The binder, an antibody Fv, covers a surface of strands and loops on a fimbrial-type adhesion domain-containing protein from Yersiniaceae. This surface mixes charged side chains with nonpolar patches and exposed backbone. All structures and binding effects described here are computed predictions, not measurements, and may be mistaken.

Target sequence: MFLRTGDNTLSGQLNYGVYVDTTRPQAGTYNLNFYLGKYQGSFTPVSHALNVRLTACTVTTPSQIRFGTVDAGSVAPVISPDSGIDLACNGRAPTVNVSYSAQAVSPTQTSSQLVMSNGQNQAQGTVRGFIGNGADADVGCNDAATSIHFGSPAKSLLANAASNQSHTIPLKWVLCPNATPVLGEGRASATLDIIWQ

Starting design: VH: QVQLQESGPGLVKPSETLSLTCTVSGGSISGYKWSWIRQPPGKGLEWIGYISSEGWKRYNPSLRSRVTISVDTSKNQFSLKLSSVTAADTAVYYCARVERNKESGNSYLDIWGQGTMVTVSS VL: DIQMTQSPSSLSASVGDRVTITCQASQDIDSYLNWYQQKPGKAPKLLIYDATSLQTGVPSRFSGSGSGTDFTFTISSLQPEDIATYYCQQNFNGPWTFGLGTKVDIK

The predicted pose of the binder on its target:
């Protein structure tokens, strides 16, 4: 209904509340549709998405991974310390699904290789990451297919894992030094986003 | 307080499969990694491998082709199978809990079972 | 594989002596080194993790130091109950490996 009273507009404020039954919640997006009804049965739909998550998780991992000292001229793969991502979940759902995505902060040589560089941005080698099942195997510089791909859509790590306990997701990094190395302390950086539902 | 106890046959014939079980009491198997370590008589310690309650596992490459580590969360147990054994596999076998420092990522074997002697002999 | 070389292989000392054991890694392992005590006929017991951190319930006479490739384990005042074999262990990468052990006896 739109009556012309100068601007030919009608405006108002609608306050509403949403009740959530926490005894039997279902995770998901719930579209709440409201109609501002008027003469002749015309309604203006208002949609609001409510995202419900049944499980809360805390994610903990070391802020850096050290490869140690690498001999000049060596091209042998250097494997990081065994590490992981600690996930502590709780909630009313009995299980949780966990996935990850990764973004490069350092330059990449390929979608799965970070460039390690010194403080003058001189390249010293490349780094591959391996997570979950990829980190369980012996891994090396040629294992592109099972490695982390930076900028890719999220990939599953855990399906139907118990939501009332801690989980440690395996994480391993491999440094692949250049044949003609540039000396000095090297760094490479990426972010891992841990997603649960 | 968490305790670990190894169990299984003390004598295994050559070419057969060594099978051991570790029972965890006083705590849950979930949320940790669980390792097997062995020690030949009068010798040092050799890491065999670990498994997490989620089923993620790592094995010593020297043993990988013969080793299977499994977990049964409903029984609060994990197990070792070592196939095609020889006299060289005669050792005390230990199970241990893998704890880790979440800040450094370092892992360490903070709780050990008492060990069980396994002899491989015809 | 990362090799761990312990020194000495054995030693004898008097009660009250300071005992020093060294462990050298074949590559830089940062501080990813643990120390275990094994008394005769018993399972190993964790004493020190992360090269320097004392496990809960372990007497303060035990300490660890070092990083990189060279590590030291010290008993500041040897006691009769410290008769054991001591092992270093790395879990930096690859298969987790132990030193061959240092047997400590009382004179």

Numbering is sequential along each chain and follows no antibody scheme. Binder residues are marked VH or VL, and unmarked residues belong to the target. Each trial edits the baseline, meaning the best design so far, which is initially the starting design.

## Trial 1

In the variant with VH R100Y, VL Y32D and VL N93R, the predicted interaction with the target is greatly weakened. In the baseline, VH R100 forms a salt bridge with D86, hydrogen-bonds to the G84 backbone and lies against T168. VL Y32 rests on P81, and VL N93 bonds to the I79 backbone. The variant has no reliable modelled placement, and the lost salt bridge is only one possible cause.

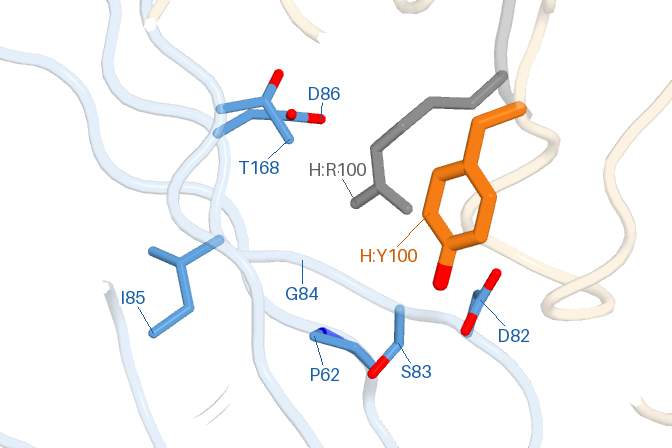
VH R100Y near G84, D86 and T168, with the old side chain gray, the new one orange and target residues blue. Only one of the repeated predictions is pictured each time, with dashes for its possible hydrogen bonds; the description keeps to bonds found in a majority of the models.

## Trial 2

With VH R100N, VL N93H and VL G94R, the binder is predicted to underperform the baseline by a wide margin. Its position on the target becomes uncertain. Asparagine lacks the charge and reach that VH R100 offers D86, but the I79 contact of VL N93 is also altered, and a bulky residue replaces VL G94, which had no stable contact. These effects cannot be separated.

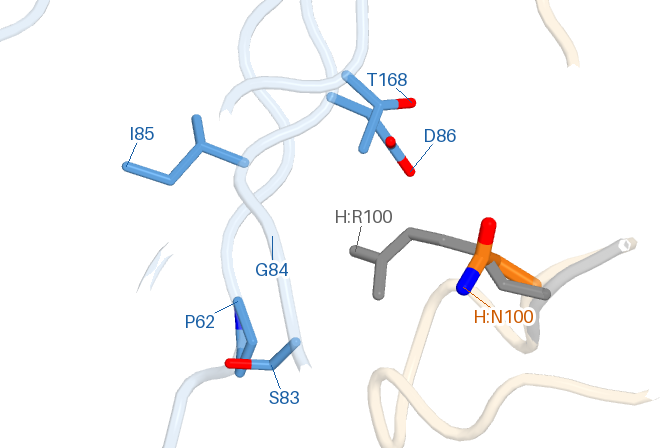
VH R100N with target residues G84, D86 and T168.

## Trial 3

Grafting VH E54T onto the baseline sharply loosens its predicted grip. The glutamate, in CDR-H2, lies against L158 and H167 and hydrogen-bonds to the histidine. With threonine, no dependable complex emerges. A short, branched, neutral side chain is probably a poor substitute for a carboxylate beside H167.

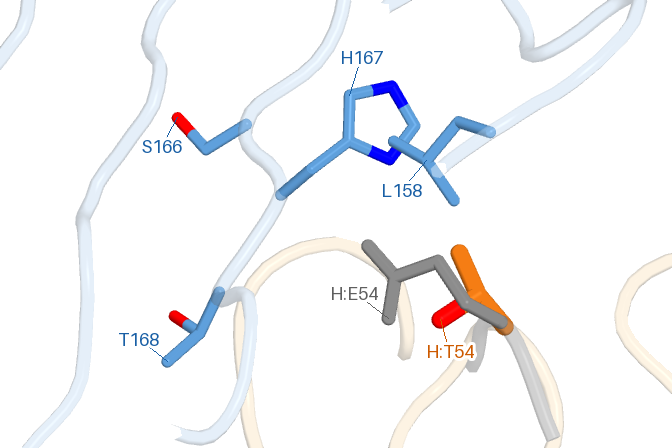
VH E54T with target residues L158 and H167.

## Trial 4

In the variant with VH S30Y, VH E54F and VL F92Y, the computed interaction is much weaker. The edits replace a serine bonded to Q165, the glutamate bonded to H167, and a phenylalanine resting on F67 and P81. The new arrangement is unresolved. Losing the carboxylate would fit trial 3, although no edit is isolated.

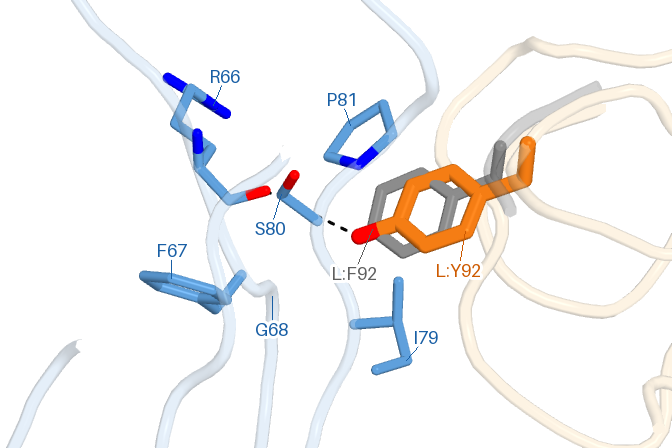
VL F92Y with target residues F67 and P81.

## Trial 5

Carrying VH E54Q, VH W56Y and VH S104D, the binder falls far below the baseline in predicted binding. Glutamine removes the charge beside H167, tyrosine shrinks the ring covering G132, L158 and P170, and aspartate adds charge where serine only grazed P62. The complex is too uncertain to show which change matters.

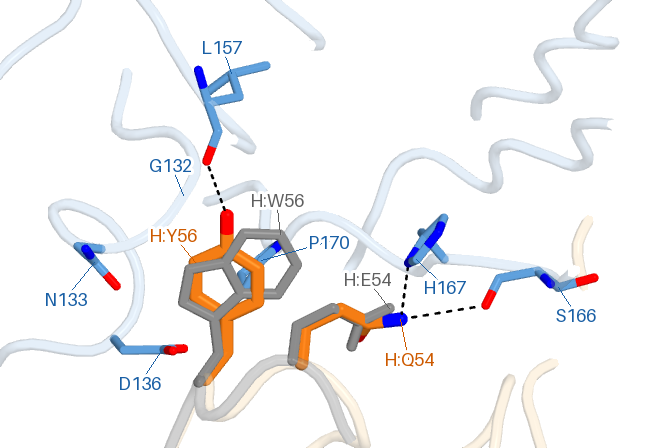
VH W56Y and VH E54Q with target residues G132, H167 and P170.

## Trial 6

Introducing VL F92V greatly loosens the modelled grip. The CDR-L3 phenylalanine sits against F67 and P81, while its backbone bonds to that of D82. The valine variant finds no convincing placement. Valine is also hydrophobic, so the patch appears to need the reach and flat face of a ring.

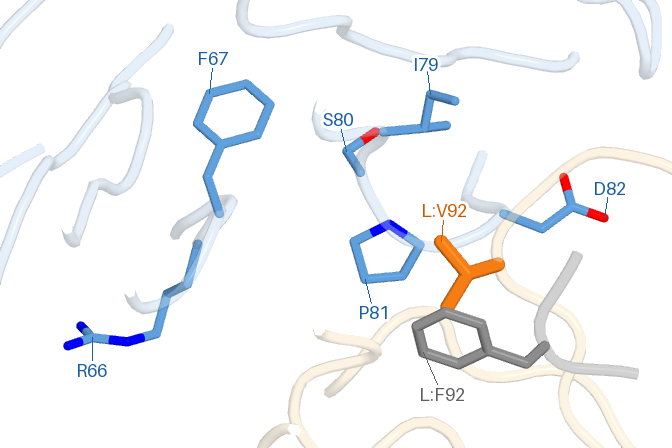
VL F92V with target residues F67, P81 and D82.

## Trial 7

In the variant with VH K57I, VH K102R and VL P95L, the predicted interaction is severely weakened. Beforehand, VH K57 only brushes D136, VH K102 lies against D86, and VL P95 has no lasting contact. No trustworthy complex results, and these modest contacts do not explain so large a loss.

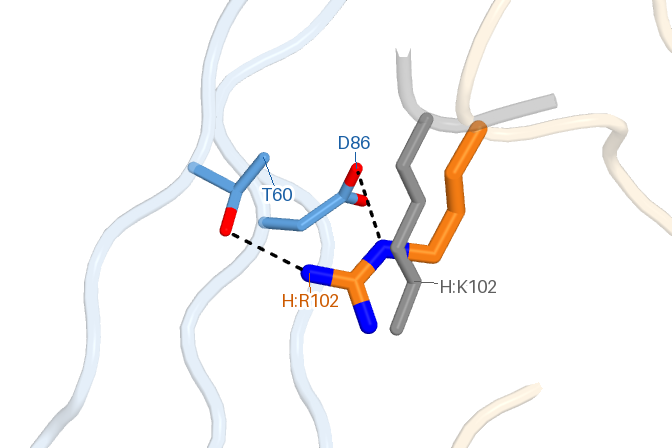
VH K102R with target residues T60 and D86.

## Trial 8

With VH W56L, the binder is expected to underperform the baseline substantially. Tryptophan spans G132, L158 and P170, whereas the leucine variant cannot be placed with confidence. An aromatic face probably covers this nonpolar patch better than a branched aliphatic chain.

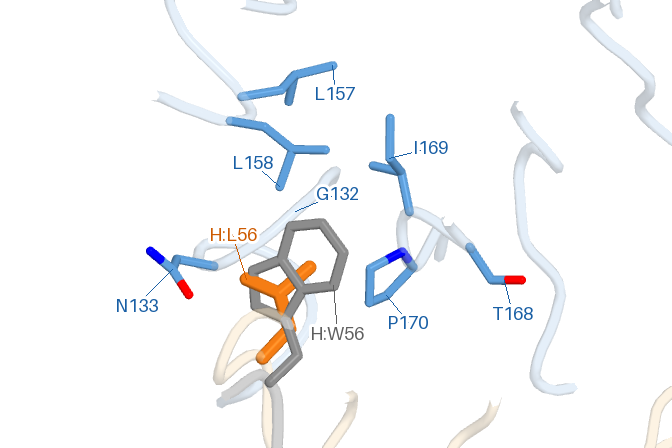
VH W56L with target residues G132, L158 and P170.

## Trial 9

Grafting VH E54D onto the baseline improves its predicted grip. Aspartate keeps the packing against L158 and H167 and the hydrogen bond to H167, so the contacts alone do not explain the gain. The shorter side chain may hold the same carboxylate in place with less loss of flexibility. VH D54 is carried forward.

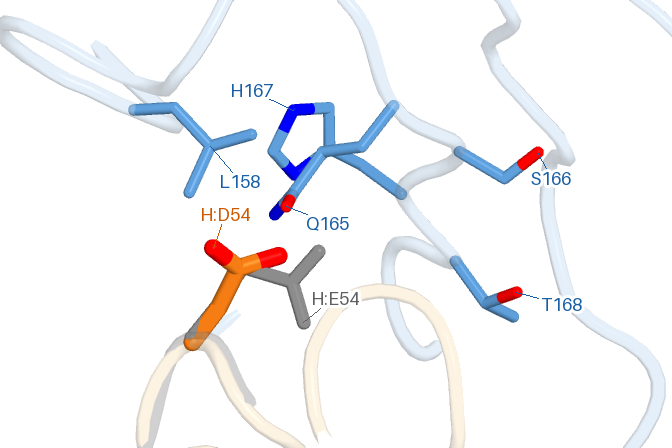
VH E54D with target residues L158 and H167.

## Trial 10

In the VL D30Y variant, the computed interaction is greatly weakened. The CDR-L1 aspartate forms a salt bridge with R66, while tyrosine merely lies against R66 and G68. Elsewhere, VH S30 gains packing on Q165. The added packing apparently cannot replace the charge pair, and the baseline stands.

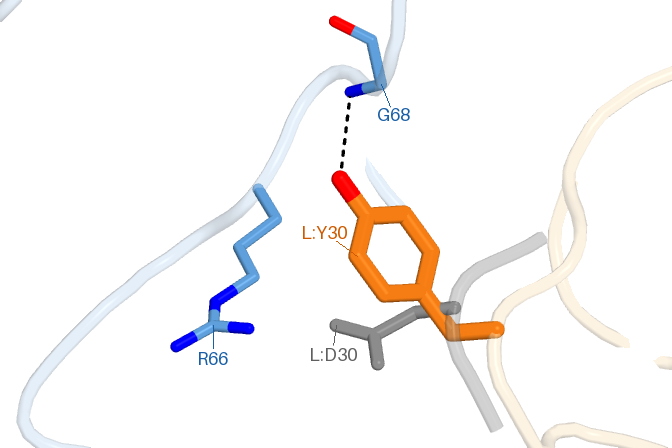
VL D30Y with target residues R66 and G68.

## Trial 11

With VH S30Y, VH W56F and VH Y108W, the binder is predicted to outperform the baseline. VH Y30 trades a hydrogen bond to Q165 for broad packing on A162, Q165 and H167. VH F56 retains G132, N133, L158 and P170, giving up D136 and reaching I169. VH 108 has no persistent contact in either form.

Elsewhere, VH G31 bonds backbone to backbone with S166 and VH E103 bonds to S63, while VH R100 loses its G84 bond and T168 packing. All three edits are kept, with no individual credit possible. VH S30Y, also present in trial 4, is evidently acceptable in this setting.

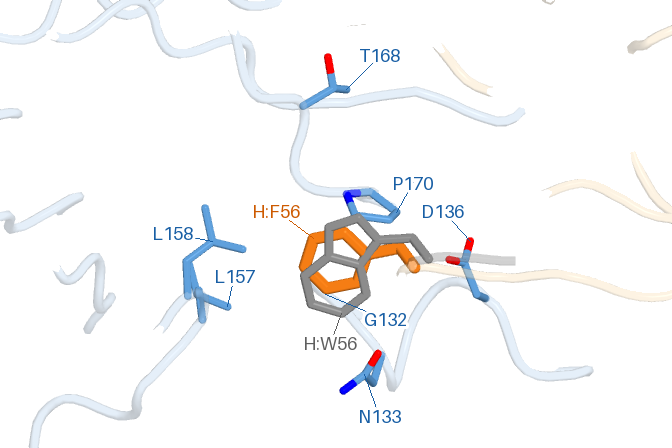
VH W56F with target residues G132, N133, L158 and P170.

## Trial 12

Adding VL Y32E loosens the predicted grip. Glutamate still touches P81, but a charged chain probably suits the proline ring less well than tyrosine does. VH E103 also loses its hydrogen bonds to S63, while VH F56 picks up D136. The edit is dropped.

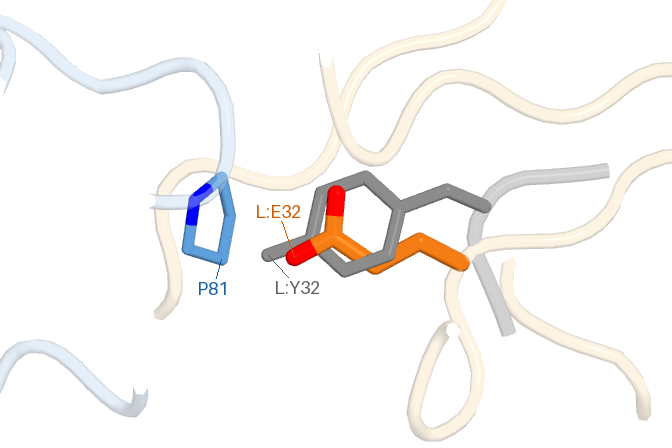
VL Y32E with target residue P81.

## Trial 13

In the VH K33R variant, the modelled interaction is strengthened. The CDR-H1 lysine has no consistent contact, whereas arginine hydrogen-bonds to the S83 backbone. Its longer reach and planar donor group plausibly make this possible at the same charge. VH R58 also packs against D82, and VH E103 against P62. The edit joins the baseline.

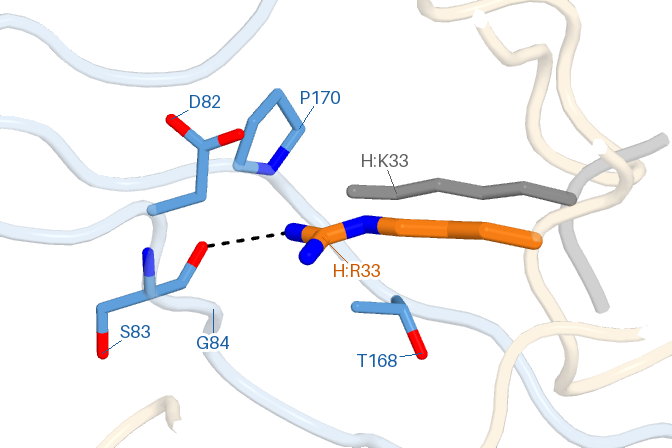
VH K33R with target residues D82 and S83.

## Trial 14

Combining VH S52T, VH K57T and VL P95L, the binder surpasses the baseline in predicted binding. Serine at VH 52 only skims T168, while threonine, with its extra methyl, packs against T168 and P170. VH T57 and VL L95, at previously uninvolved positions, lightly touch D136 and A137, respectively. New salt bridges link VH R33 to D82 and framework residue VH R64 to D136. All three edits are retained, though their separate contributions are unknown.

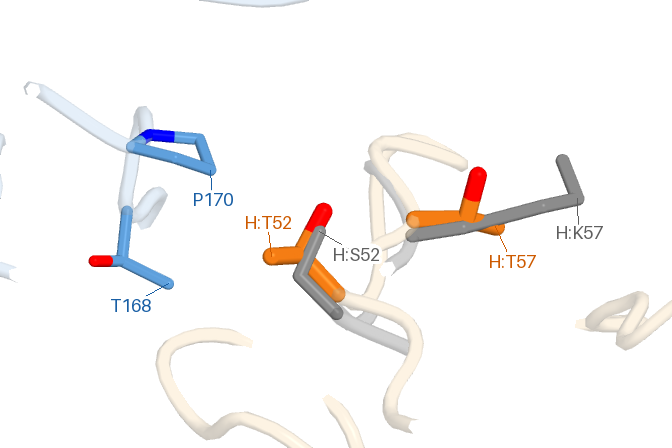
VH S52T and VH K57T with target residues T168 and P170.

## Trial 15

Grafting VH F56P onto the baseline loosens its computed grip. Proline keeps G132 and P170 but loses N133, L158 and I169, and VH R64 no longer packs on D136. Reduced coverage of the patch is the likely cause. The loss is milder than with leucine in trial 8, but the baselines differ. VH F56 stays.

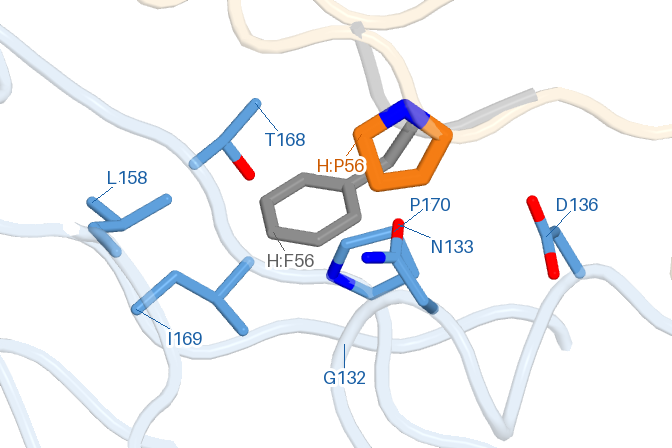
VH F56P with target residues G132, L158, I169 and P170.

## Trial 16

In the variant with VH Y30S, VH D54T and VH K102G, the predicted interaction is much weaker, and the binder has no well-defined position. The edits remove the ring over A162, Q165 and H167, the carboxylate bonded to H167, and the side chain against D86. Threonine at VH 54 was damaging alone in trial 3, but any of the three may contribute here.

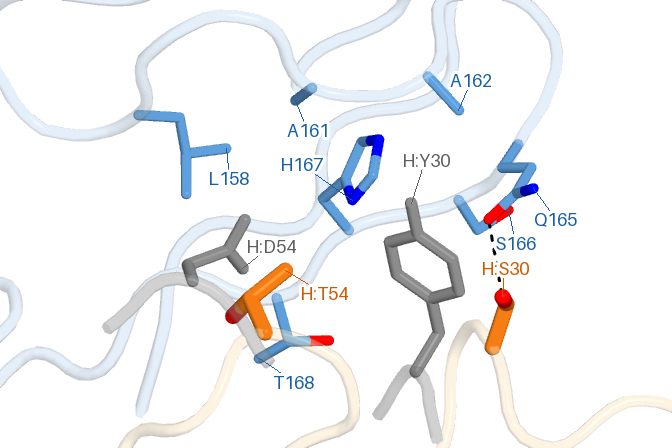
VH D54T and VH Y30S with target residues L158, A162, Q165 and H167.

## Trial 17

With VH Y30S, VH T52S and VH E103F, the binder is predicted to trail the baseline by far. VH S30 touches only Q165, and VH S52 loses T168 and P170. VH F103 rests on T60, abandoning P62 and the hydrogen bonds to S63. VH R33 also loses its S83 bond, VH Y50 its packing on D82, and VH R64 its packing on D136. Regained contacts from VH R100 to T168 and VL F92 to the D82 backbone apparently do not compensate. None of the edits is kept.

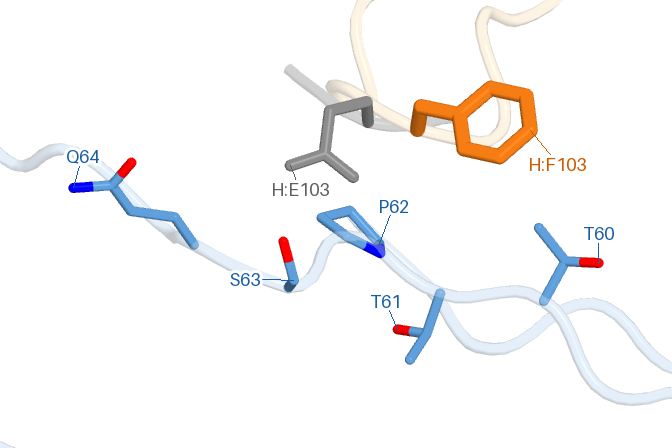
VH E103F with target residues T60, P62 and S63.

## The final design

The best design is that of trial 14. It carries VH S30Y, K33R, S52T, E54D, W56F, K57T and Y108W, together with VL P95L. Its interface is modelled with confidence, and it is predicted to bind far better than the starting design.

Final sequence: VH: QVQLQESGPGLVKPSETLSLTCTVSGGSIYGYRWSWIRQPPGKGLEWIGYITSDGFTRYNPSLRSRVTISVDTSKNQFSLKLSSVTAADTAVYYCARVERNKESGNSWLDIWGQGTMVTVSS VL: DIQMTQSPSSLSASVGDRVTITCQASQDIDSYLNWYQQKPGKAPKLLIYDATSLQTGVPSRFSGSGSGTDFTFTISSLQPEDIATYYCQQNFNGLWTFGLGTKVDIK

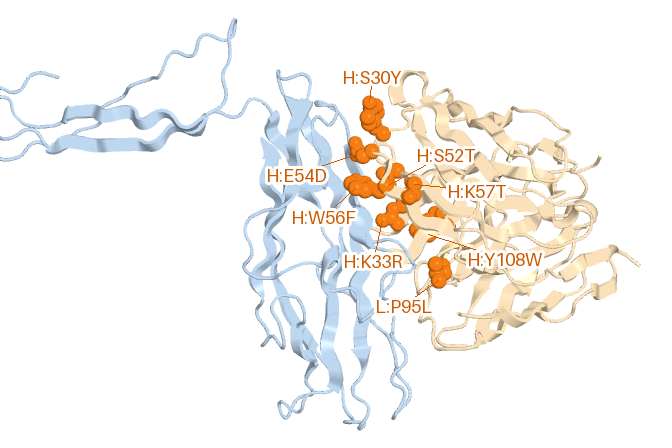
The whole final complex, with the target pale blue, the binder pale orange and side chains that differ from the start as orange spheres.

## What the target wants

The predictions favor aromatic rings on the nonpolar patches: VH F56 over L158, I169 and P170, VL F92 against F67 and P81, and VL Y32 on P81. They also favor a carboxylate at VH 54 beside H167, preferably aspartate, an aspartate at VL 30 opposite R66, and arginine at VH 33 toward D82 and S83.

Support is less direct for VH Y30 over Q165 and H167, VH T52 against T168 and P170, VH E103 at S63, and VH R100 at D86, since these changed only in combinations. VH R58 and VH R64, never edited, supply further positive charge toward D82, D136 and D138.

The predictions argue against replacing the key rings with aliphatic or acidic side chains, and against trading the carboxylates at VH 54 and VL 30 for neutral residues. They favor small refinements that keep the chemistry of a contact while adjusting its reach.